The target was a tail fiber protein from Cyanophyceae.

Target sequence: MTQETETNLETTALPVIQGVPIGTILPYGGDVYASSVRVSLANQGWLVCDGEQYDVTDYPDLSQVIGFFFGGNLRNQFNVPDLRGMFLRGVDGGAGKDPDAKSRVALVNGGNTGDNVGSYQQDEFKTHNHKIMLWPRSFRGADGDDKPYDNQGSVDGSTSDSGGNETRPKNIYVNYIIKAKNV

Starting nanobody, numbered sequentially along the chain: QVQLVESGGGLVQAGDSLRLSCAASGRVSSIYAMAWFRQAPGKEREFVAAIRWVEGGKYYADSVRGRFTISKDNAKNTVNLRMNSLKSEDTAIYYCAALPESLSLRSLQPSKADYWGQGTQVTVSS

Here is the predicted structure of the unmutated complex.
Amino acid sequence: MTQETETNLETTALPVIQGVPIGTILPYGGDVYASSVRVSLANQGWLVCDGEQYDVTDYPDLSQVIGFFFGGNLRNQFNVPDLRGMFLRGVDGGAGKDPDAKSRVALVNGGNTGDNVGSYQQDEFKTHNHKIMLWPRSFRGADGDDKPYDNQGSVDGSTSDSGGNETRPKNIYVNYIIKAKNV
Amino acid sequence: QVQLVESGGGLVQAGDSLRLSCAASGRVSSIYAMAWFRQAPGKEREFVAAIRWVEGGKYYADSVRGRFTISKDNAKNTVNLRMNSLKSEDTAIYYCAALPESLSLRSLQPSKADYWGQGTQVTVSS
Repeated sequence: MTQETETNLETTALPVIQGVPIGTILPYGGDVYASSVRVSLANQGWLVCDGEQYDVTDYPDLSQVIGFFFGGNLRNQFNVPDLRGMFLRGVDGGAGKDPDAKSRVALVNGGNTGDNVGSYQQDEFKTHNHKIMLWPRSFRGADGDDKPYDNQGSVDGSTSDSGGNETRPKNIYVNYIIKAKNV
Repeated sequence: QVQLVESGGGLVQAGDSLRLSCAASGRVSSIYAMAWFRQAPGKEREFVAAIRWVEGGKYYADSVRGRFTISKDNAKNTVNLRMNSLKSEDTAIYYCAALPESLSLRSLQPSKADYWGQGTQVTVSS
């Protein structure tokens, strides 16, 4: 049985099923508010990204991947992301594509800030202005002495409101789920 | 269709620990969450802790956070409440409840429970 040494060296492992890595977030089209759907997802190793808190000991692999990036008690309980009503954005990582990456804040207490997974950023308009042509008007000096009607001072005004409650593209709702266990 | 039976109550001194158990039987596949409530004499029944049956998400009232631990024994369909560092304020009848799914278990009202156990007395003497 000297061949056993070669077989042992040869068979370094059974093929690893290269499923979705722990911590992967995917869109999901099912109704996660149905209890049977949520339970079925959990049995397949997926949790809904609804900000719920879990014990590190119940989900050690997920905890090792995401830590307290999305909040928790910074000890033995961590949160899954709360992605309800959220758009996802890739971490800038020094690429310079998010000019406000360093000012991103924690969505919930204990979560990440700045250019890190889990940080939050509100919607905003890009800085803009509009040039207008103002014609200072002196109309018909009453007596014709060439005295222009002097500037009566500037008048501050405002336009009617335009837009809605937030800045957003067209969008369609899906849920988000996160791989929490291998099953 | 779900029956809940609490056990483990008793008389202890302040600083002691106690472990409550709630055994579920019947249609246990219809349980989505389990919770412990307590009722002190002359007071309203109040939330103590909850656990989602499959996902294992756990929630605690502020008054017990860090002292009490809720857990589930999958093999026995049993939910446990380990109570450490007991205080006289923890004296109450403790009730196990089975709950329909809620969007949040962080602050539960007793009116949300479908099934109740009979209760078990916990008395903490100073």

All structures and binding effects here are model predictions, and experiments might show otherwise.

## Design 1

Mutating binder Gly57 to Asp appeared to impair predicted binding severely. This CDR2 glycine had lain lightly against target Gln53 and Tyr54, and the mutant could not be docked with confidence. There may have been little room for a side chain. The starting design was kept.

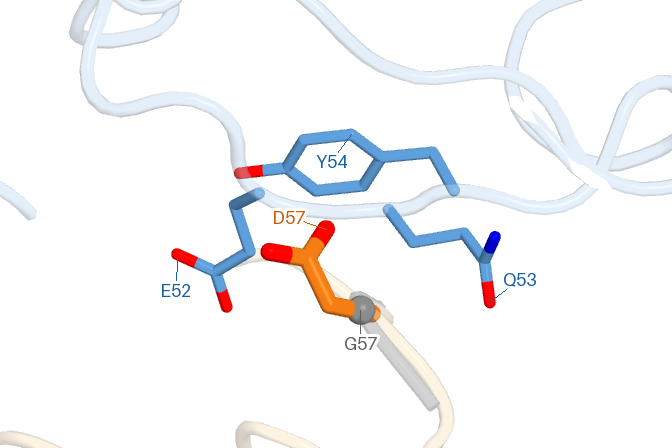
Gly57 to Asp overlaid on the earlier pose near target Glu52, Gln53 and Tyr54, with the old residue gray, the new orange and the target blue. Only one of the repeated predictions is pictured each time, with dashes for its possible hydrogen bonds; the text follows the consensus of the predictions, so the two can differ.

## Design 2

For binder Arg52 to Lys in CDR2, the prediction was a setback. Arginine had formed a salt bridge with target Glu52, despite the like charge of target Arg38 nearby. Lysine kept the charge but gave no reliable pose, suggesting that arginine's reach or broad guanidinium group mattered.

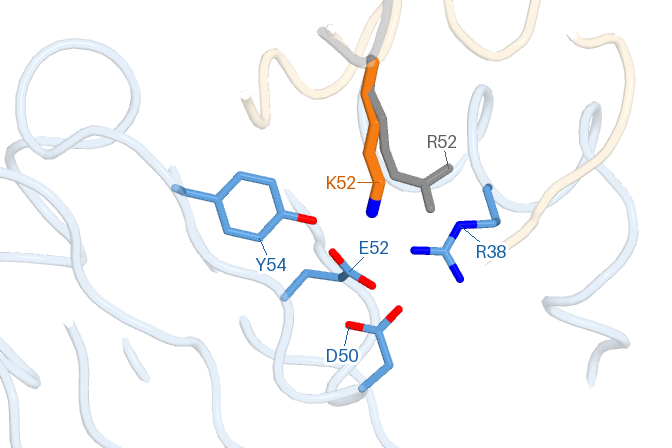
Arg52 to Lys, with target Arg38, Asp50, Glu52 and Tyr54.

## Design 3

The paired CDR2 mutations Val54 to Phe and Lys58 to Glu were predicted to be strongly affinity-reducing. Valine had packed against target Val39, and lysine had formed salt bridges with target Asp55 and Asp58. The modelled complex became uncertain. Added bulk or charge repulsion could have been responsible, but the two were not separated.

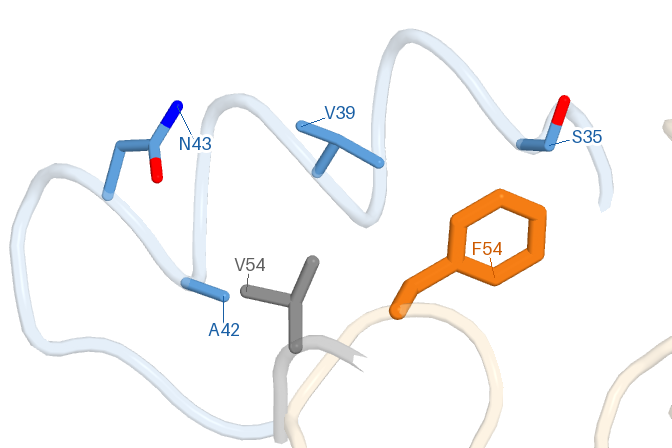
Val54 to Phe, with target Ser35, Val39, Ala42 and Asn43.

## Design 4

Applied to the best design so far, still the starting nanobody, Lys58 to Asn strongly disfavored modelled binding. No dependable pose emerged. Short, neutral asparagine could not replace the salt bridges to target Asp55 and Asp58, so this acidic patch probably called for a positive partner.

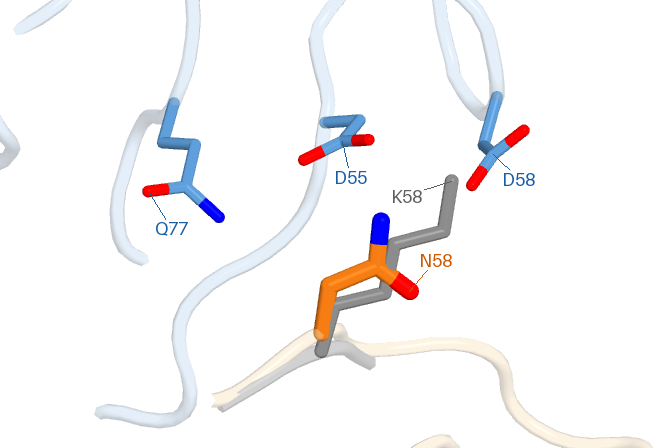
Lys58 to Asn overlaid on the earlier pose, with target Asp55, Asp58 and Gln77.

## Design 5

Bearing Ser102 to Tyr and Leu103 to Val in CDR3, the binder was predicted to bind much more strongly. Serine had made no stable contact, whereas tyrosine packed against target Tyr33 and Arg38 and made a backbone hydrogen bond to Ser35. Valine gave up the leucine's contact with target Tyr33.

Elsewhere, binder Lys58 gained backbone hydrogen bonds to target Gln53 and Gln77, and binder Tyr32 reached target Arg38, while binder Tyr59 and Glu101 lost packing. Neither mutation was tested alone, and both were carried forward.

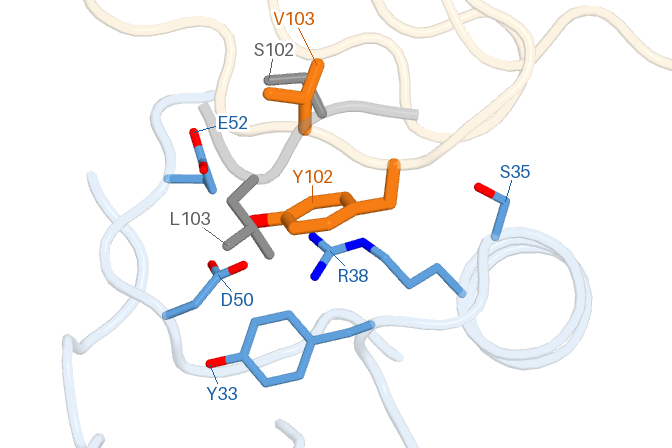
Ser102 to Tyr and Leu103 to Val, with target Tyr33, Ser35, Arg38, Asp50 and Glu52.

## Design 6

Binder Arg106 to Thr, in CDR3, sharply impaired computed binding. Arginine had hydrogen-bonded to the backbone of target Gly51, while threonine made no lasting contact. Binder Lys58 also lost its hydrogen bonds to target Gln53 and Gln77, and binder Tyr59 its bond to the Gln53 backbone. The cost may therefore have extended to CDR2, and the mutation was dropped.

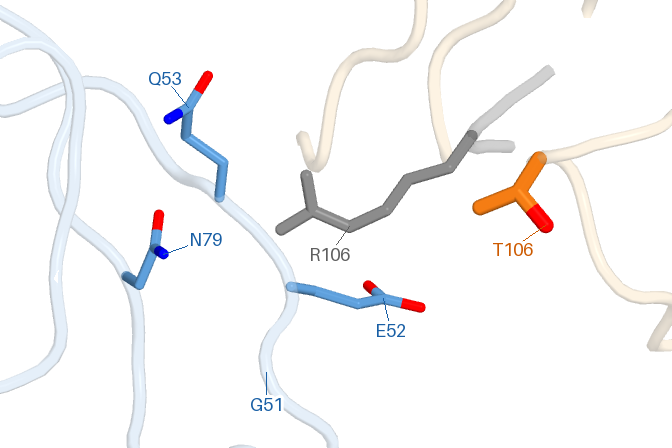
Arg106 to Thr, with target Gly51, Glu52, Gln53 and Asn79.

## Design 7

Binder Val54 to Gln appeared to weaken predicted binding. Glutamine still packed against target Val39, but binder Lys58 lost its hydrogen bond to target Gln53 and its salt bridge to Asp58. A compact, nonpolar residue probably suited this spot on the target helix better than a longer, polar one.

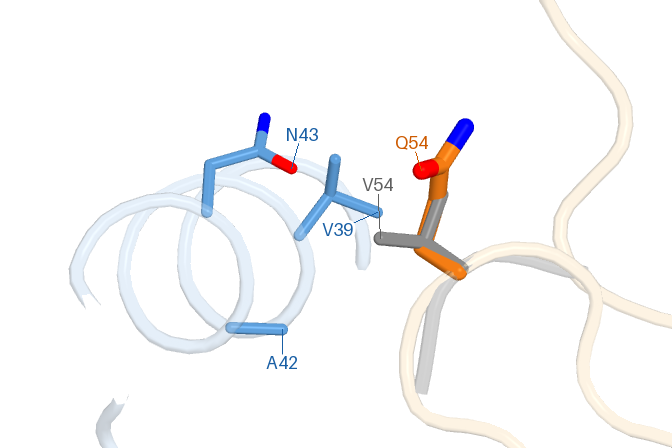
Val54 to Gln, with target Val39, Ala42 and Asn43.

## Design 8

For Leu105 to Phe in CDR3, the computed result was an improvement. Leucine had made no persistent contact, and phenylalanine only grazed target Glu52. Binder Glu55 gained packing against target Tyr54. Binder Lys58 now packed against target Gln53 and bonded to it backbone to backbone, but lost its packing on Asp55 and its salt bridge to Asp58. The benefit may thus have been indirect. This became the best design so far.

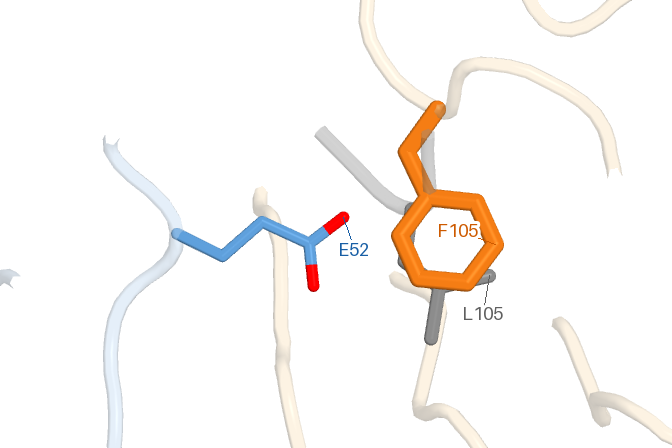
Leu105 to Phe, with target Glu52.

## Design 9

Binder Gln109 to Thr was predicted to be about affinity-neutral. Neither residue engaged the target from this CDR3 position. Binder Glu55 and Lys58 lost packing against target Tyr54 and Gln53, respectively, at little apparent cost. The mutation was not retained.

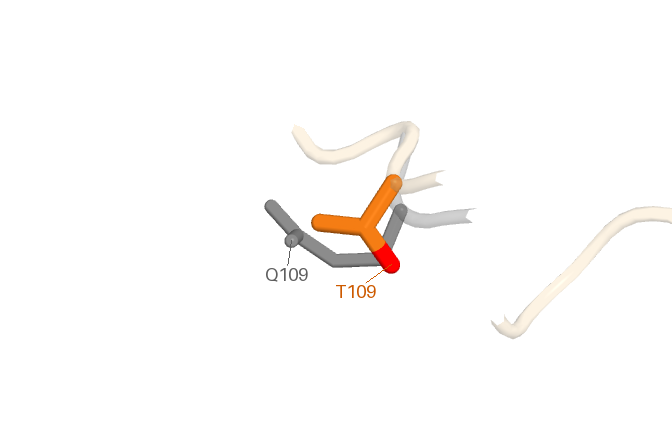
Gln109 to Thr, with no target residue close enough to be drawn.

## Design 10

Applied to the best design so far, Pro100 to Lys in CDR3 was roughly neutral for modelled binding. Both residues merely brushed target Ser35, so the new charge had no evident partner. Binder Lys58 lost its packing against target Gln53, and proline was kept.

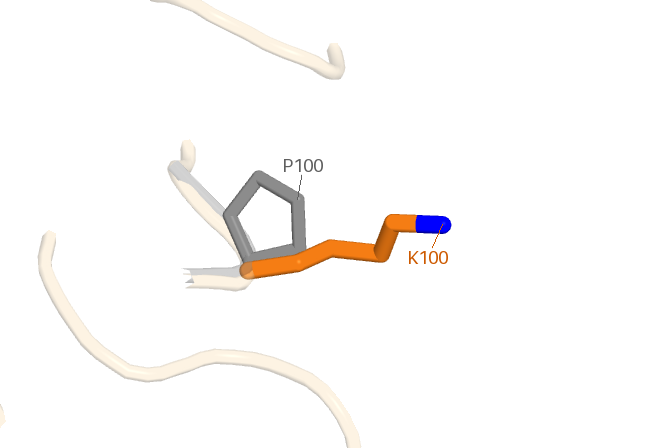
Pro100 to Lys, with no target residue near enough to be shown.

## Design 11

Bearing Tyr32 to Leu in CDR1 and Tyr102 to Val in CDR3, the binder was expected to bind with about unchanged strength. Tyr32 had packed against target Ser35, Arg38 and Val39 and hydrogen-bonded to Arg38, whereas leucine reached only Ser35. Valine preserved the contacts of Tyr102 with target Tyr33, Ser35 and Arg38. New packing of binder Ser104 against target Tyr33, and of binder Phe105 against target Glu52, may have offset the losses. Neither mutation was kept.

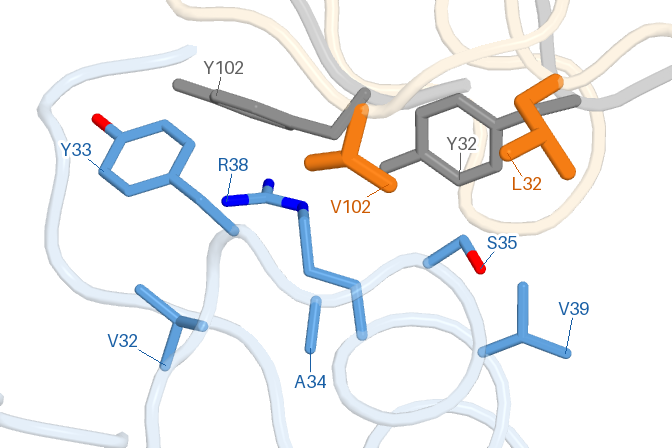
Tyr32 to Leu and Tyr102 to Val, with target Val32, Tyr33, Ala34, Ser35, Arg38 and Val39.

## Design 12

Binder Gly56 to Gln greatly impaired predicted binding. The CDR2 glycine had made only glancing contact with target Gln53 and Tyr54, yet the mutant had no well-defined pose. Glycine may have allowed a close approach or a backbone shape that glutamine could not adopt.

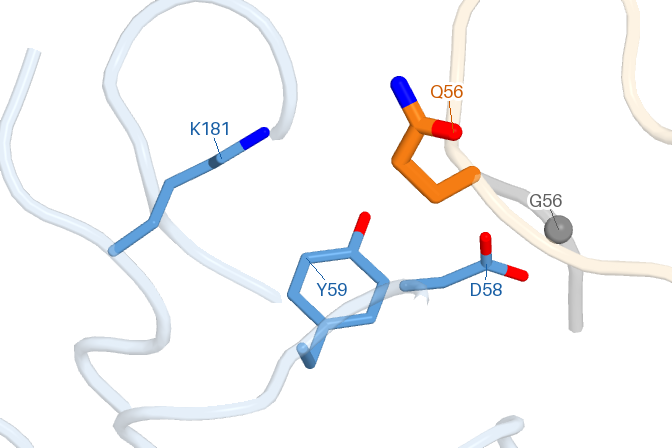
Gly56 to Gln, with target Asp58, Tyr59 and Lys181.

## Design 13

Binder Gly56 to Asp appeared to reduce modelled binding sharply. Again, light contact with target Gln53 and Tyr54 gave way to an uncertain complex. Since neutral and acidic replacements fared alike, the loss of glycine itself was a likelier cause than charge.

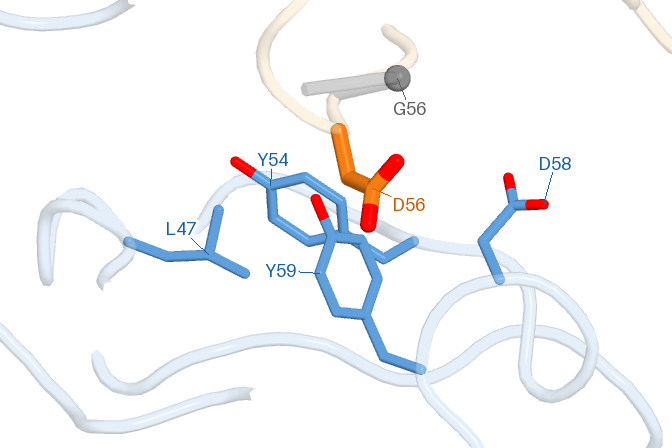
Gly56 to Asp overlaid on the earlier pose, with target Leu47, Tyr54, Asp58 and Tyr59.

## Design 14

For binder Tyr32 to Asp with Arg106 to Gly, the prediction was an essentially neutral change. Aspartate packed against and hydrogen-bonded to target Ser35 but lost Arg38 and Val39. Glycine made no stable contact, though it removed a positive charge that by now lay near target Arg84. Binder Phe105 gained packing against target Glu52, and binder Glu55 exchanged target Tyr54 for Leu47. Gains and losses may have cancelled, so Arg106 was not indispensable in this combination. The pair was not retained.

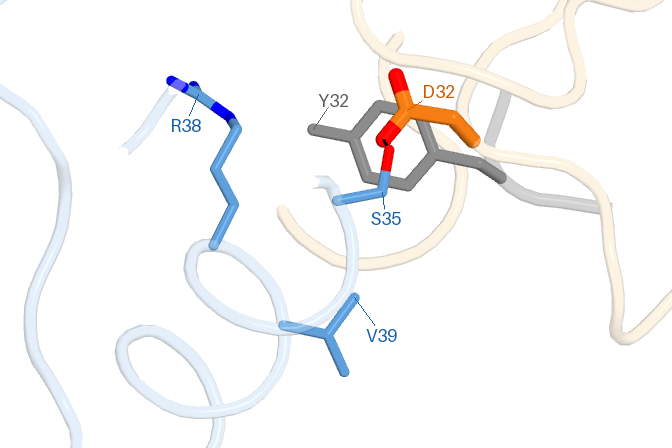
Tyr32 to Asp, with target Ser35, Arg38 and Val39.

## Design 15

Binder Gly57 to Leu with Arg106 to Tyr was computed to be strongly affinity-reducing. Leucine packed against target Glu52 and Tyr54, which glycine had only skimmed, and tyrosine found no steady partner. Binder Arg52 and Glu55 lost packing against those same target residues, and binder Lys58 lost its backbone bond to target Gln53. Leucine may have wedged CDR2 away, consistent with Design 1, although the mutation at 106 could also have contributed.

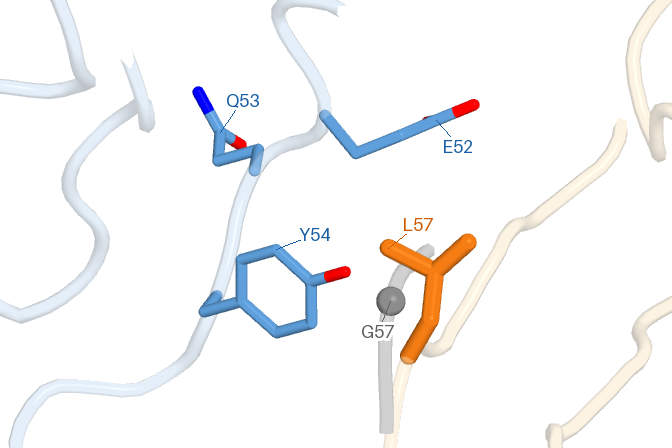
Gly57 to Leu, with target Glu52, Gln53 and Tyr54.

## Design 16

Applied alone to the best design so far, Tyr32 to Leu strongly disfavored predicted binding. Leucine again kept target Ser35 but lost Arg38 and Val39. New hydrogen bonds from binder Tyr102 to target Ser35 and Arg38 did not make up the difference. Comparison with Design 11 suggested that valine at binder position 102 had compensated there, so the value of Tyr32 depended on context.

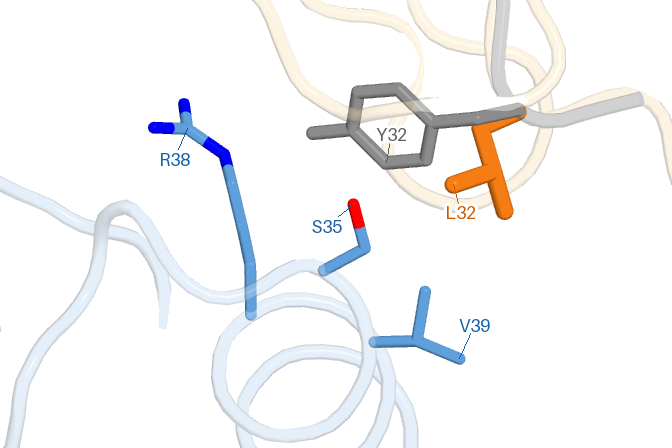
Tyr32 to Leu, with target Ser35, Arg38 and Val39.

## Design 17

Bearing Tyr102 to Glu, the binder was predicted to bind more strongly. Glutamate kept the packing against target Tyr33 and Arg38 but lost Ser35. Its charge may have complemented Arg38, although no salt bridge was seen. Binder Tyr32 gave up packing against target Arg38, instead packing against Ser36 and hydrogen-bonding to its backbone, while binder Glu55 gained target Leu47. The mutation was kept.

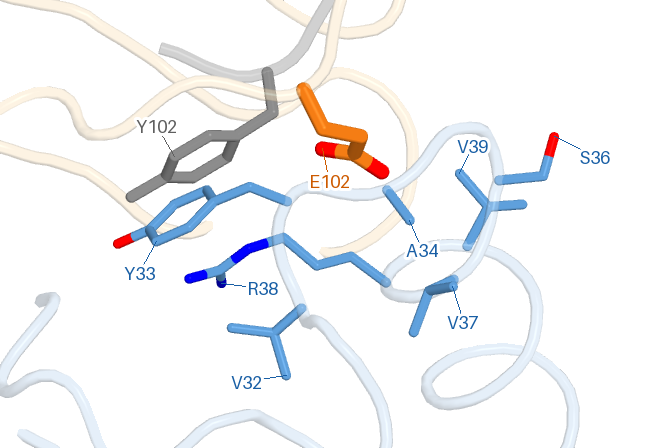
Tyr102 to Glu, with target Val32, Tyr33, Ala34, Ser36, Val37, Arg38 and Val39.

## What the predictions favor

Design 17 was the best overall, with a confidently modelled interface and far better predicted binding than the start. It carried Ser102 to Glu, Leu103 to Val and Leu105 to Phe.

Final sequence: QVQLVESGGGLVQAGDSLRLSCAASGRVSSIYAMAWFRQAPGKEREFVAAIRWVEGGKYYADSVRGRFTISKDNAKNTVNLRMNSLKSEDTAIYYCAALPEEVSFRSLQPSKADYWGQGTQVTVSS

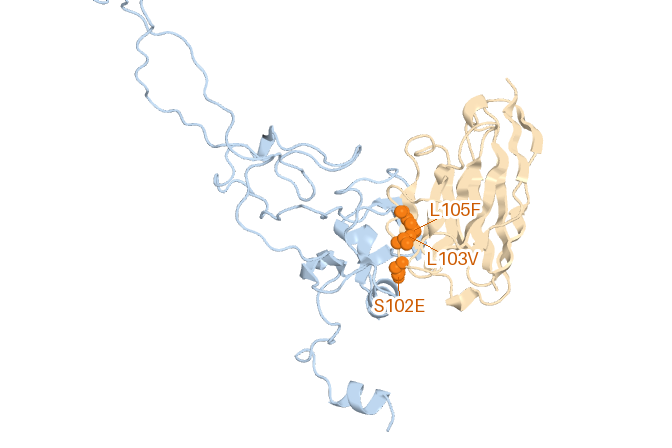
The final complex, with the target pale blue, the binder pale orange and the side chains that differ from the start as orange spheres.

In CDR2, the predictions favored Arg52 opposite target Glu52, Lys58 beside target Asp55, and compact, nonpolar Val54 against target Val39. Binder Glu55, never varied, contacted target Leu47, Tyr54 and Tyr59. In CDR1, Tyr32 supplied packing and hydrogen bonds along target Ser35 to Val39.

In CDR3, they favored a side chain at 102 that packed against target Tyr33 and Arg38, with glutamate preferred to tyrosine, and phenylalanine at 105 against target Glu52. Binder Arg106 ended in a salt bridge with target Asp82, while the mutations at binder positions 100 and 109 mattered little.

The predictions argued against replacing binder Gly56 or Gly57, removing the positive charge at 58, or substituting even lysine at 52. Replacing binder Tyr32 or Arg106 was tolerated only alongside certain other mutations.